User: A lone tyrosine stands out among the lysines, glutamates and glycines of this mostly helical site. The target is the Yae1 N-terminal domain-containing protein from Dialister sp., possibly just one domain of it, and the binder is an antibody Fv.

Target sequence: MELQKYKTEGMQEGIEIGMKQGMEKGMEKGMEKGMEKGMEKKGRTVIMNLLKLNMPIDNIAAATESPIPYVKEIAREAGYSV

Starting antibody: VH: EVQLVESGGGLIQPGGSLRLSCAASGFTFSIYWMSWVRQAPGKGLEWVSVILVFGKTYYADSVKGRFTISRDNSKNTLYLQMSSLRAEDTAVYYCARDNLDGFDYWGQGTMVTVSS VL: DIQMTQSPFTLSASVGDRVTITCRASQSIGSDLNWYQQKPGKAPKLLIYAASNLQSGVPSRFSGSESGTDFTLTISSLQPEDFATYYCQQDGAWPLTFGQGTKVEIK

Backbone model:
């Protein structure tokens, strides 16, 4: 009786932990996609605005916390000389 | 003009491997998210995998652990390494560009047939 | 995973008809819903993005709307070239998922 109670309580705790972890992973996946899309869109918008102001590429990369090669490729696609 | 051209499809036995390629031109490949989407004969569309600008990847559960998406920005080429192939992997495989607002350009597709 | 349920599965209509296709998400996806058209033997073509925005080059007879988790593609006056299968697709969460498709047949 007491051993079976501990087994049952352990199984219920494992189920509860598993359900909580599964729910958190589902919310994390949705939040992660939204954050990735939003950050990419906003980052490109800021880079483009700074290019319009003739800010140097290195300064744009520093201000946007973006790799210099990434800023260069965005500038090239938008028609800027780099 | 934007072009995506898939290649590397063919007939393969179950358990085999294939590598698909997608040659991109007419846009700055390195700054786009790129996906593979497949369609079994007579069936609907199924998203397979994506690779983000800085190399992060995601997969459909049906292919996780068996398929690997990759890109070579110096060659403007997207890849899909497929292994442990199964009959249910039989499909036309499309390369698609993701502009963060849907798949705005698609290739013509390459057919993969997994059959004994 | 977010399931996308399309209806109807098949639709027969005449040239000039108003056609409505619906898509329901199994959970909230905001406006992160795209519509594609696919003709036999061809790759899909993006029609509508972010639920209601018309992709460049797409005729204005196509429109999209949303209400909660229900999404609608409308063709205001069906044309012969609109014979195709239409897919909805959510891009609000990984994995990305498509509806089953709606085949529109012209009488």
């Amino acid at each position: 009786m007491e051993l079976q109670k501990y087994k049952t309580e352990g199984m219920q705790e494992g189920i509860e932990i598993g359900m909580k972890q599964g729910m958190e992973k589902g919310m994390e996946k949705g939040m992660e996609k939204g954050m990735e899309k939003g950050m990419e869109k906003k980052g490109r918008t800021v880079i483009m605005n700074l290019l319009k102001l003739n800010m140097p590429i290195d300064n744009i990369a520093a201000a946007t916390e973006s790799p210099i090669p990434y800023v260069k490729e965005i500038a090239r696609e938008a028609g800027y000389s780099v | 003009e934007v072009q995506l051209v898939e290649s590397g499809g063919g007939l393969i036995q179950p358990g085999g491997s294939l590598r698909l390629s997608c040659a991109a031109s007419g846009f700055t490949f390195s700054i786009y998210w790129m996906s593979w989407v497949r369609q079994a004969p007579g069936k609907g569309l199924e998203w397979v995998s994506v690779i983000l600008v800085f190399g992060k990847t995601y997969y459909a559960d049906s292919v996780k652990g068996r398929f690997t998406i990759s890109r070579d920005n110096s060659k403007n080429t997207l890849y899909l390494q497929m292994s442990s192939l199964r009959a249910e992997d039989t499909a036309v495989y499309y390369c698609a560009r993701d502009n963060l607002d849907g798949f705005d350009y698609w290739g013509q597709g390459t057919m993969v047939t997994v059959s004994s | 995973d977010i399931q996308m349920t399309q209806s109807p599965f098949t639709l027969s209509a005449s040239v000039g008809d108003r056609v409505t296709i619906t898509c329901r998400a199994s959970q909230s996806i905001g406006s992160d819903l795209n519509w594609y058209q696919q003709k036999p033997g061809k790759a899909p073509k993006l029609l509508i993005y972010a639920a209601s925005n018309l992709q460049s080059g797409v005729p204005s007879r196509f429109s999209g709307s949303e209400s909660g988790t229900d999404f609608t593609l409308t063709i205001s006056s069906l044309q012969p070239e609109d014979f195709a299968t239409y897919y909805c697709q959510q891009d609000g969460a990984w994995p990305l998922t498509f509806g089953q498709g709606t085949k529109v047949e012209i009488k």

How should I read the residues and results?

Expert: The structures are computed models, so every effect on binding is a prediction, not a measurement. H: and L: mark the antibody's heavy and light chains, each numbered sequentially, and unprefixed numbered residues belong to the target. Each mutant is compared with the parent sequence, the best design so far.

User: Is H:Ser30Ala, in CDR-H1, harmful or helpful?

Expert: Neither, the prediction suggests. Serine only grazes Glu73 and alanine does the same, so the hydroxyl seems to contribute little. The parent sequence stays.

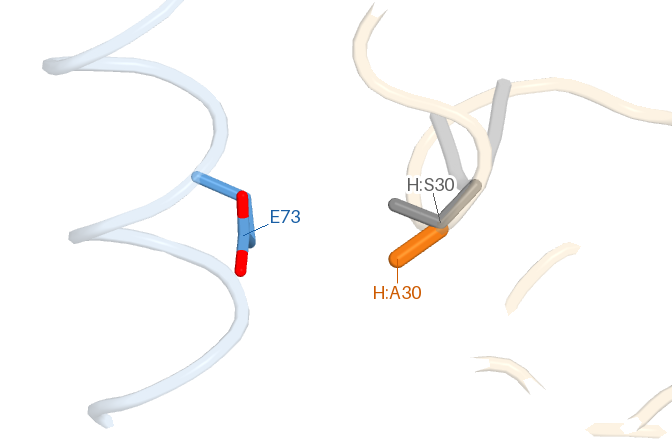
H:Ser30Ala beside Glu73, with the old side chain gray, the new one orange and target residues blue. These views use one predicted model apiece and draw its polar contacts as dashes; a bond that most other predictions lack is treated as absent in the text.

User: Will the target be bound less tightly after H:Ser30Val together with L:Asp91Trp, in CDR-L3?

Expert: Yes, less tightly, as modelled, and the mutant has no reliable pose. H:Ser30 is peripheral, whereas L:Asp91 forms a salt bridge with Lys37 and a backbone hydrogen bond with Lys33. Replacing that acid with a bulky neutral ring is the likelier cause, though the substitutions are not separated.

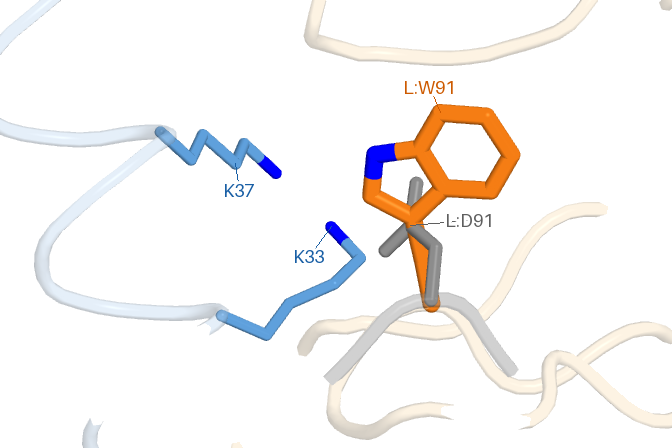
L:Asp91Trp laid onto the earlier design's pose, with Lys33 and Lys37.

User: Would H:Trp33Glu, in CDR-H1, likely compromise the antibody's hold?

Expert: Yes, severely, by prediction. Tryptophan lies against Glu36 and Lys37, whose side chains offer hydrocarbon stems beneath their charged tips. The glutamate mutant cannot be placed with confidence, but it presumably loses that broad contact and brings a negative charge near Glu36.

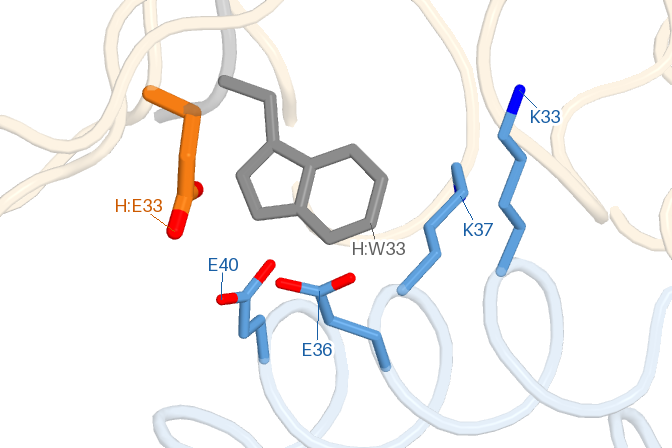
H:Trp33Glu with Lys33, Glu36, Lys37 and Glu40.

User: Assuming the H:Leu100Gly mutant were built, would it beat the parent sequence?

Expert: Probably not; it is predicted to fall short. This CDR-H3 leucine rests on Glu40 and Lys41 and makes a backbone hydrogen bond with Lys37. No dependable pose emerges with glycine, which removes the side chain and may loosen the loop.

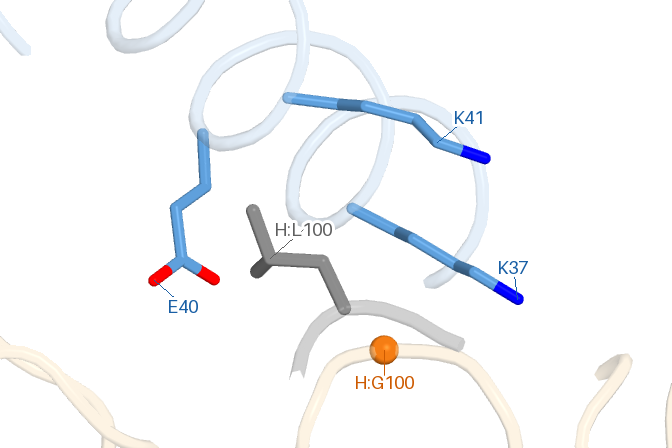
H:Leu100Gly with Lys37, Glu40 and Lys41.

User: Is L:Trp94Tyr, in CDR-L3, harmful or helpful?

Expert: Harmful, according to the prediction. Tryptophan leans on Lys33 and hydrogen-bonds to Glu36. Tyrosine is also aromatic and can donate a hydrogen bond, but its size and geometry may not allow both roles at once. Its placement is too uncertain to tell.

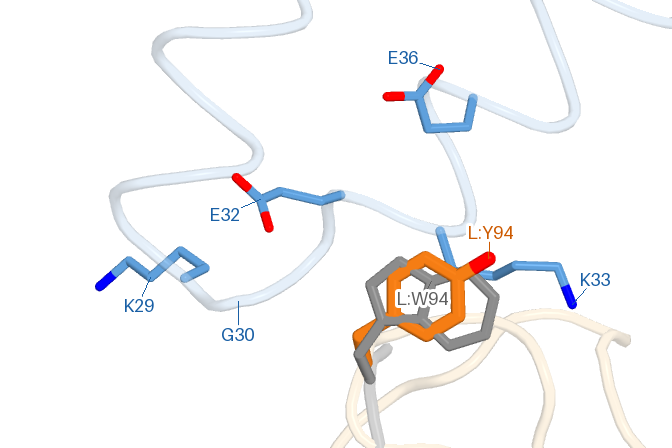
L:Trp94Tyr with Lys29, Gly30, Glu32, Lys33 and Glu36.

User: Will the target be bound less tightly after L:Ala93Ser, next door?

Expert: No, about equally tightly in the model. Alanine brushes Gly30 and Lys33, and serine adds a hydrogen bond to the Gly30 backbone. That bond may merely replace one to water, and the substitution is not kept.

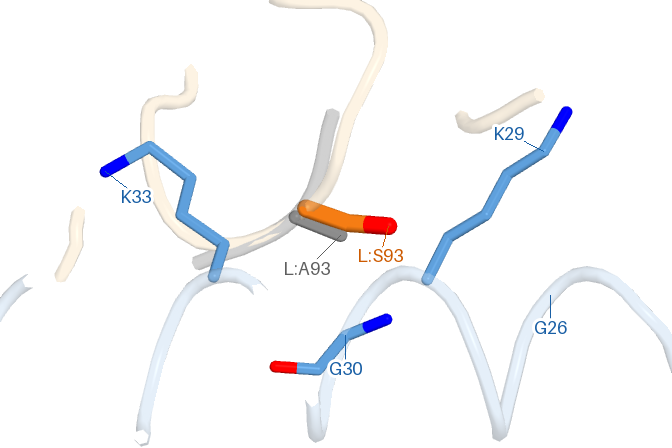
L:Ala93Ser with Gly26, Lys29, Gly30 and Lys33.

User: Would H:Asp101Gln, in CDR-H3, plus L:Trp94Val likely compromise the hold?

Expert: Yes, a large loss is predicted, with no trustworthy pose. H:Asp101 forms salt bridges with Lys37 and Lys41, which neutral glutamine cannot do. Valine has neither the ring that L:Trp94 lays on Lys33 nor a donor for Glu36. Either or both could be responsible.

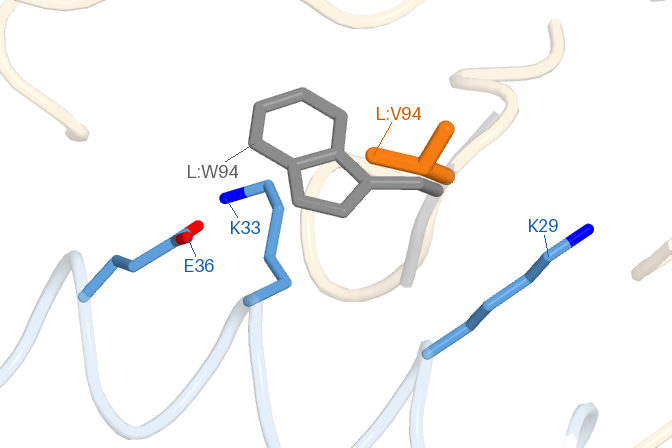
L:Trp94Val laid onto the earlier design's pose, with Lys29, Lys33 and Glu36.

User: If H:Val53Arg were built, in CDR-H2, would it outdo the parent sequence?

Expert: Probably not; its computed binding is weaker. Valine sits against Tyr70, the site's lone tyrosine. Arginine may be too long for this spot or be repelled by nearby Arg44, although the mutant's pose is too doubtful to confirm either.

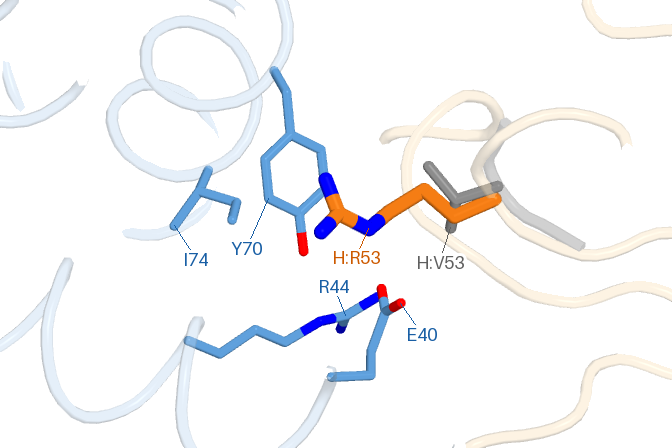
H:Val53Arg laid onto the earlier design's pose, with Glu40, Arg44, Tyr70 and Ile74.

User: Is L:Ser31Asn, in CDR-L1, combined with L:Ala93Ser harmful or helpful?

Expert: Neither, going by the prediction. L:Ser31 has no consistent contact with the target, nor does asparagine. L:Ser93 now only skims Gly26, Lys29, Gly30 and Lys33, so its earlier hydrogen bond looks fragile. The salt bridge from L:Asp91 to Lys37 also drops out, at no evident net cost. Neither substitution is retained.

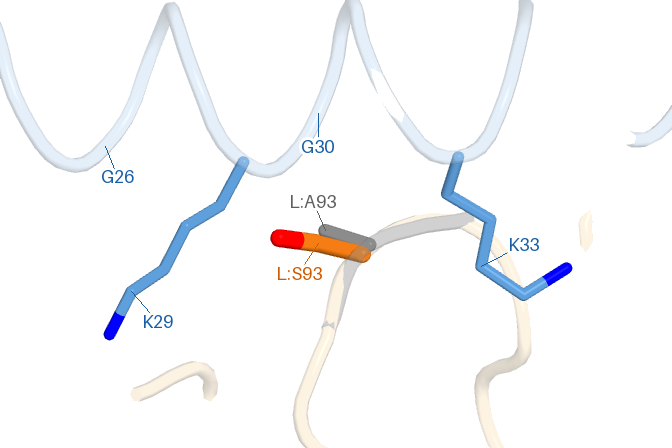
L:Ala93Ser with Gly26, Lys29, Gly30 and Lys33.

User: Will the target be held less tightly after L:Gly92Asp, in CDR-L3?

Expert: No, the expected hold is about the same. Glycine lightly touches Gly30, Lys33 and Gly34, and aspartate grazes Gly30 and Lys33 without forming a charge pair. L:Asp91 gains a salt bridge with Lys33 and H:Leu100 settles against Lys37, but these bring no clear benefit. The parent sequence stands.

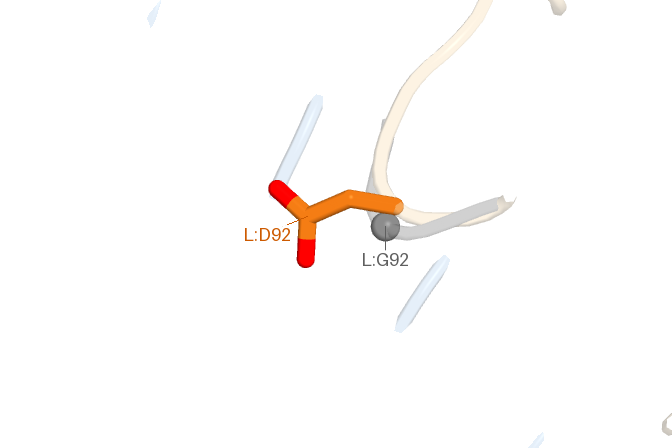
L:Gly92Asp, with no target residue close enough to be drawn.

User: Would H:Ile31Pro, in CDR-H1, likely compromise the hold?

Expert: Yes, the prediction has it weakening. Isoleucine nestles among Tyr70, Glu73, Ile74 and Glu77, with a backbone hydrogen bond to Arg44. Proline yields no convincing pose; it probably fills this partly hydrophobic patch less well and may constrain the loop.

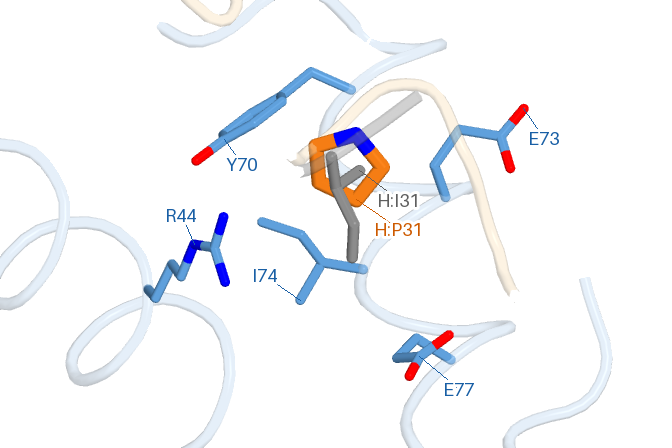
H:Ile31Pro with Arg44, Tyr70, Glu73, Ile74 and Glu77.

User: Assuming a mutant with H:Val53Thr and H:Tyr58Arg, both in CDR-H2, were built, would it beat the parent sequence?

Expert: Most likely, yes, as computed, and it becomes the new parent sequence. Threonine, similar in shape to valine, keeps the Tyr70 contact while touching and hydrogen-bonding to Glu40. H:Tyr58 lies against Glu32 and Glu36 and hydrogen-bonds to them, whereas arginine forms salt bridges with both, a natural match for neighboring acids.

Elsewhere, H:Trp33 gains a hydrogen bond to Glu40 and L:Asp1 pairs with Lys29, while L:Asp91 loses its bridge to Lys37. Neither substitution can be credited alone.

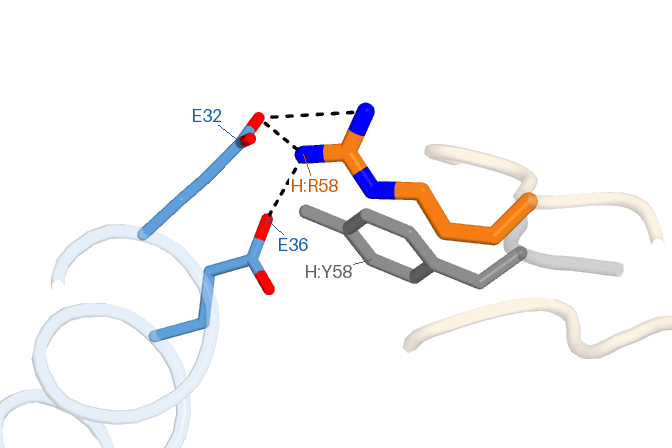
H:Tyr58Arg with Glu32 and Glu36.

User: Is L:Leu96Asp, in CDR-L3, harmful or helpful?

Expert: Helpful, the model indicates, and it is carried forward. Leucine simply rests against Lys33, while aspartate forms a salt bridge with it, which plausibly explains the gain. Nearby contacts shift too. L:Asp91 regains its bridge to Lys37 and adds a backbone hydrogen bond there, H:Asp101 gives up its Lys37 bridge, and the backbone bond of H:Leu100 moves from Lys37 to Lys41.

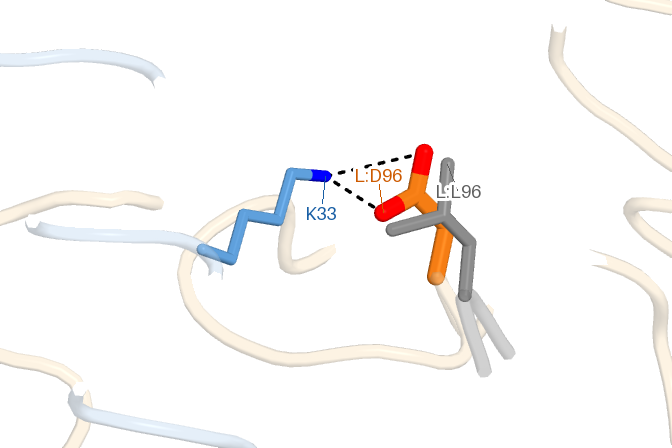
L:Leu96Asp with Lys33.

User: Will the target be bound less tightly after H:Phe54Leu, in CDR-H2?

Expert: Yes, less tightly, by prediction. Both side chains touch Pro67 and Tyr70, so the immediate partners do not explain it, though a flat aromatic ring may fit those rings better. H:Thr53 gains packing against Glu40, but H:Trp33 loses its packing and hydrogen bond there, and H:Leu100 loses its backbone bond with Lys41.

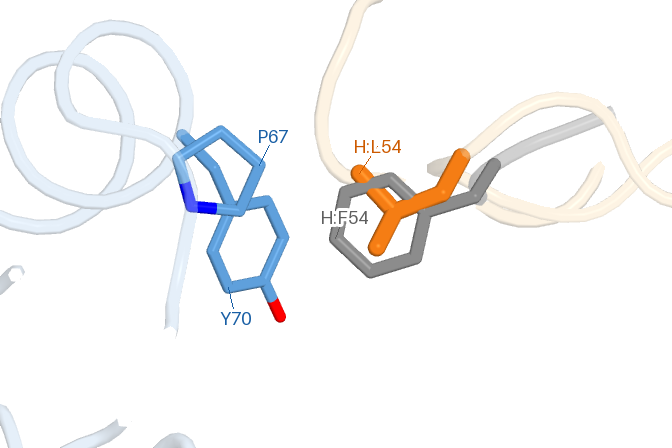
H:Phe54Leu with Pro67 and Tyr70.

User: Would H:Trp33Lys likely compromise the hold?

Expert: Yes, and the predicted loss is large. Tryptophan here spans Glu36, Lys37 and Glu40 and hydrogen-bonds to Glu40. Lysine offers only a salt bridge to Glu40. H:Leu100 gains contact with Lys37, but its backbone bond with Lys41 disappears, as does the bridge from H:Asp101 to Lys41. Since both charges fare badly at this position, the broad ring is probably what matters.

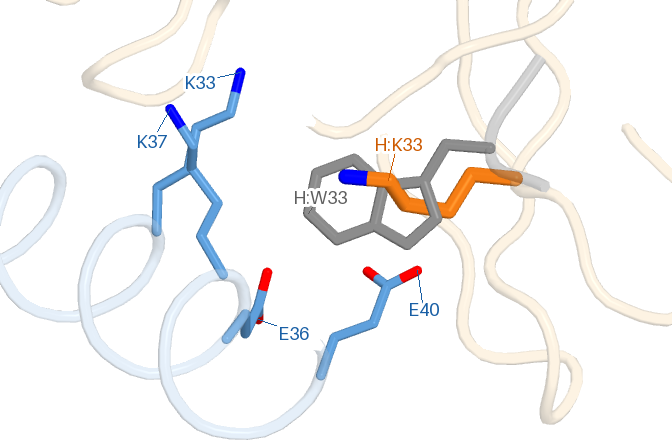
H:Trp33Lys with Lys33, Glu36, Lys37 and Glu40.

User: Supposing H:Ile31Pro were built with L:Asp96Ser, would that beat the parent sequence?

Expert: Probably not; it falls far short in the prediction. Proline keeps the Arg44 backbone bond and the contacts with Tyr70 and Glu73, but no longer reaches Ile74 or Glu77. Serine only grazes Lys33, where aspartate makes a salt bridge. L:Asp91 trades its backbone bond with Lys33 for a salt bridge and L:Trp94 meets Glu32, apparently without compensating. Proline alone is unfavorable in the earlier parent sequence, and the lost charge may add to that.

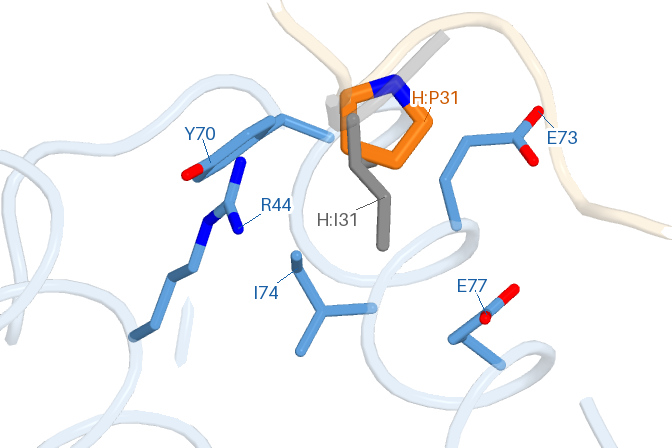
H:Ile31Pro with Arg44, Tyr70, Glu73, Ile74 and Glu77.

User: Is H:Thr28Ser, in CDR-H1, harmful or helpful?

Expert: Helpful, as modelled, and it joins the parent sequence. Both residues lie against Glu73 and Glu77 and make a backbone hydrogen bond with Glu77. The side-chain hydrogen bond, however, moves from Glu77 to Glu73. Without the methyl group, the hydroxyl may be freer to find a favorable angle.

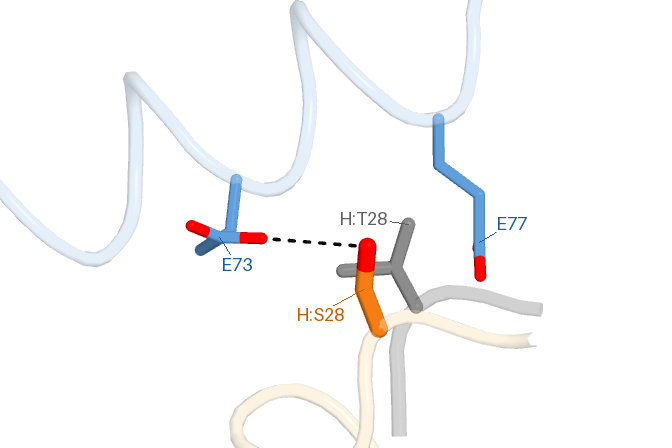
H:Thr28Ser with Glu73 and Glu77.

User: Which design is best overall?

Expert: The one carrying H:Thr28Ser, H:Val53Thr, H:Tyr58Arg and L:Leu96Asp. It is predicted to bind far better than the starting antibody, and its interface is modelled with confidence.

Final antibody: VH: EVQLVESGGGLIQPGGSLRLSCAASGFSFSIYWMSWVRQAPGKGLEWVSVILTFGKTRYADSVKGRFTISRDNSKNTLYLQMSSLRAEDTAVYYCARDNLDGFDYWGQGTMVTVSS VL: DIQMTQSPFTLSASVGDRVTITCRASQSIGSDLNWYQQKPGKAPKLLIYAASNLQSGVPSRFSGSESGTDFTLTISSLQPEDFATYYCQQDGAWPDTFGQGTKVEIK

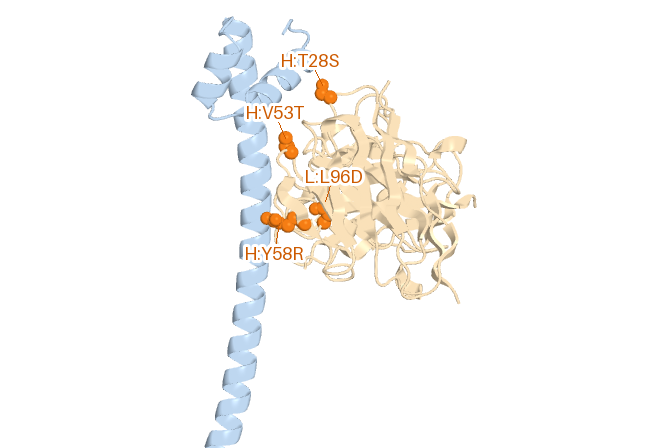
The whole final complex, with the target pale blue, the antibody pale orange and the side chains that differ from the start as orange spheres.

User: So what does this target want from a binder?

Expert: The predictions favor matched charges around a core of large, well-fitted side chains. Acids at L:Asp32, L:Asp91, L:Asp96 and H:Asp101 meet Lys33, Lys37 and Lys41, while the bases H:Lys56 and H:Arg58 meet Glu32 and Glu36. H:Trp33, L:Trp94 and H:Leu100 cover the stems of the charged helix.

Around Tyr70, the models prefer the aromatic H:Phe54 and the branched, hydrophobic H:Ile31. Small hydroxyl side chains suit H:Ser28, beside Glu73, and appear to suit H:Thr53, beside Glu40.

They argue against replacing either tryptophan, even to gain a salt bridge, and against shrinking H:Leu100 or H:Phe54, putting proline at H:31 or putting arginine at H:53. Removing the lysine-facing acids also looks risky, though that evidence comes only from paired substitutions. Modest changes at the fringe, at H:30, L:31, L:92 and L:93, make little predicted difference.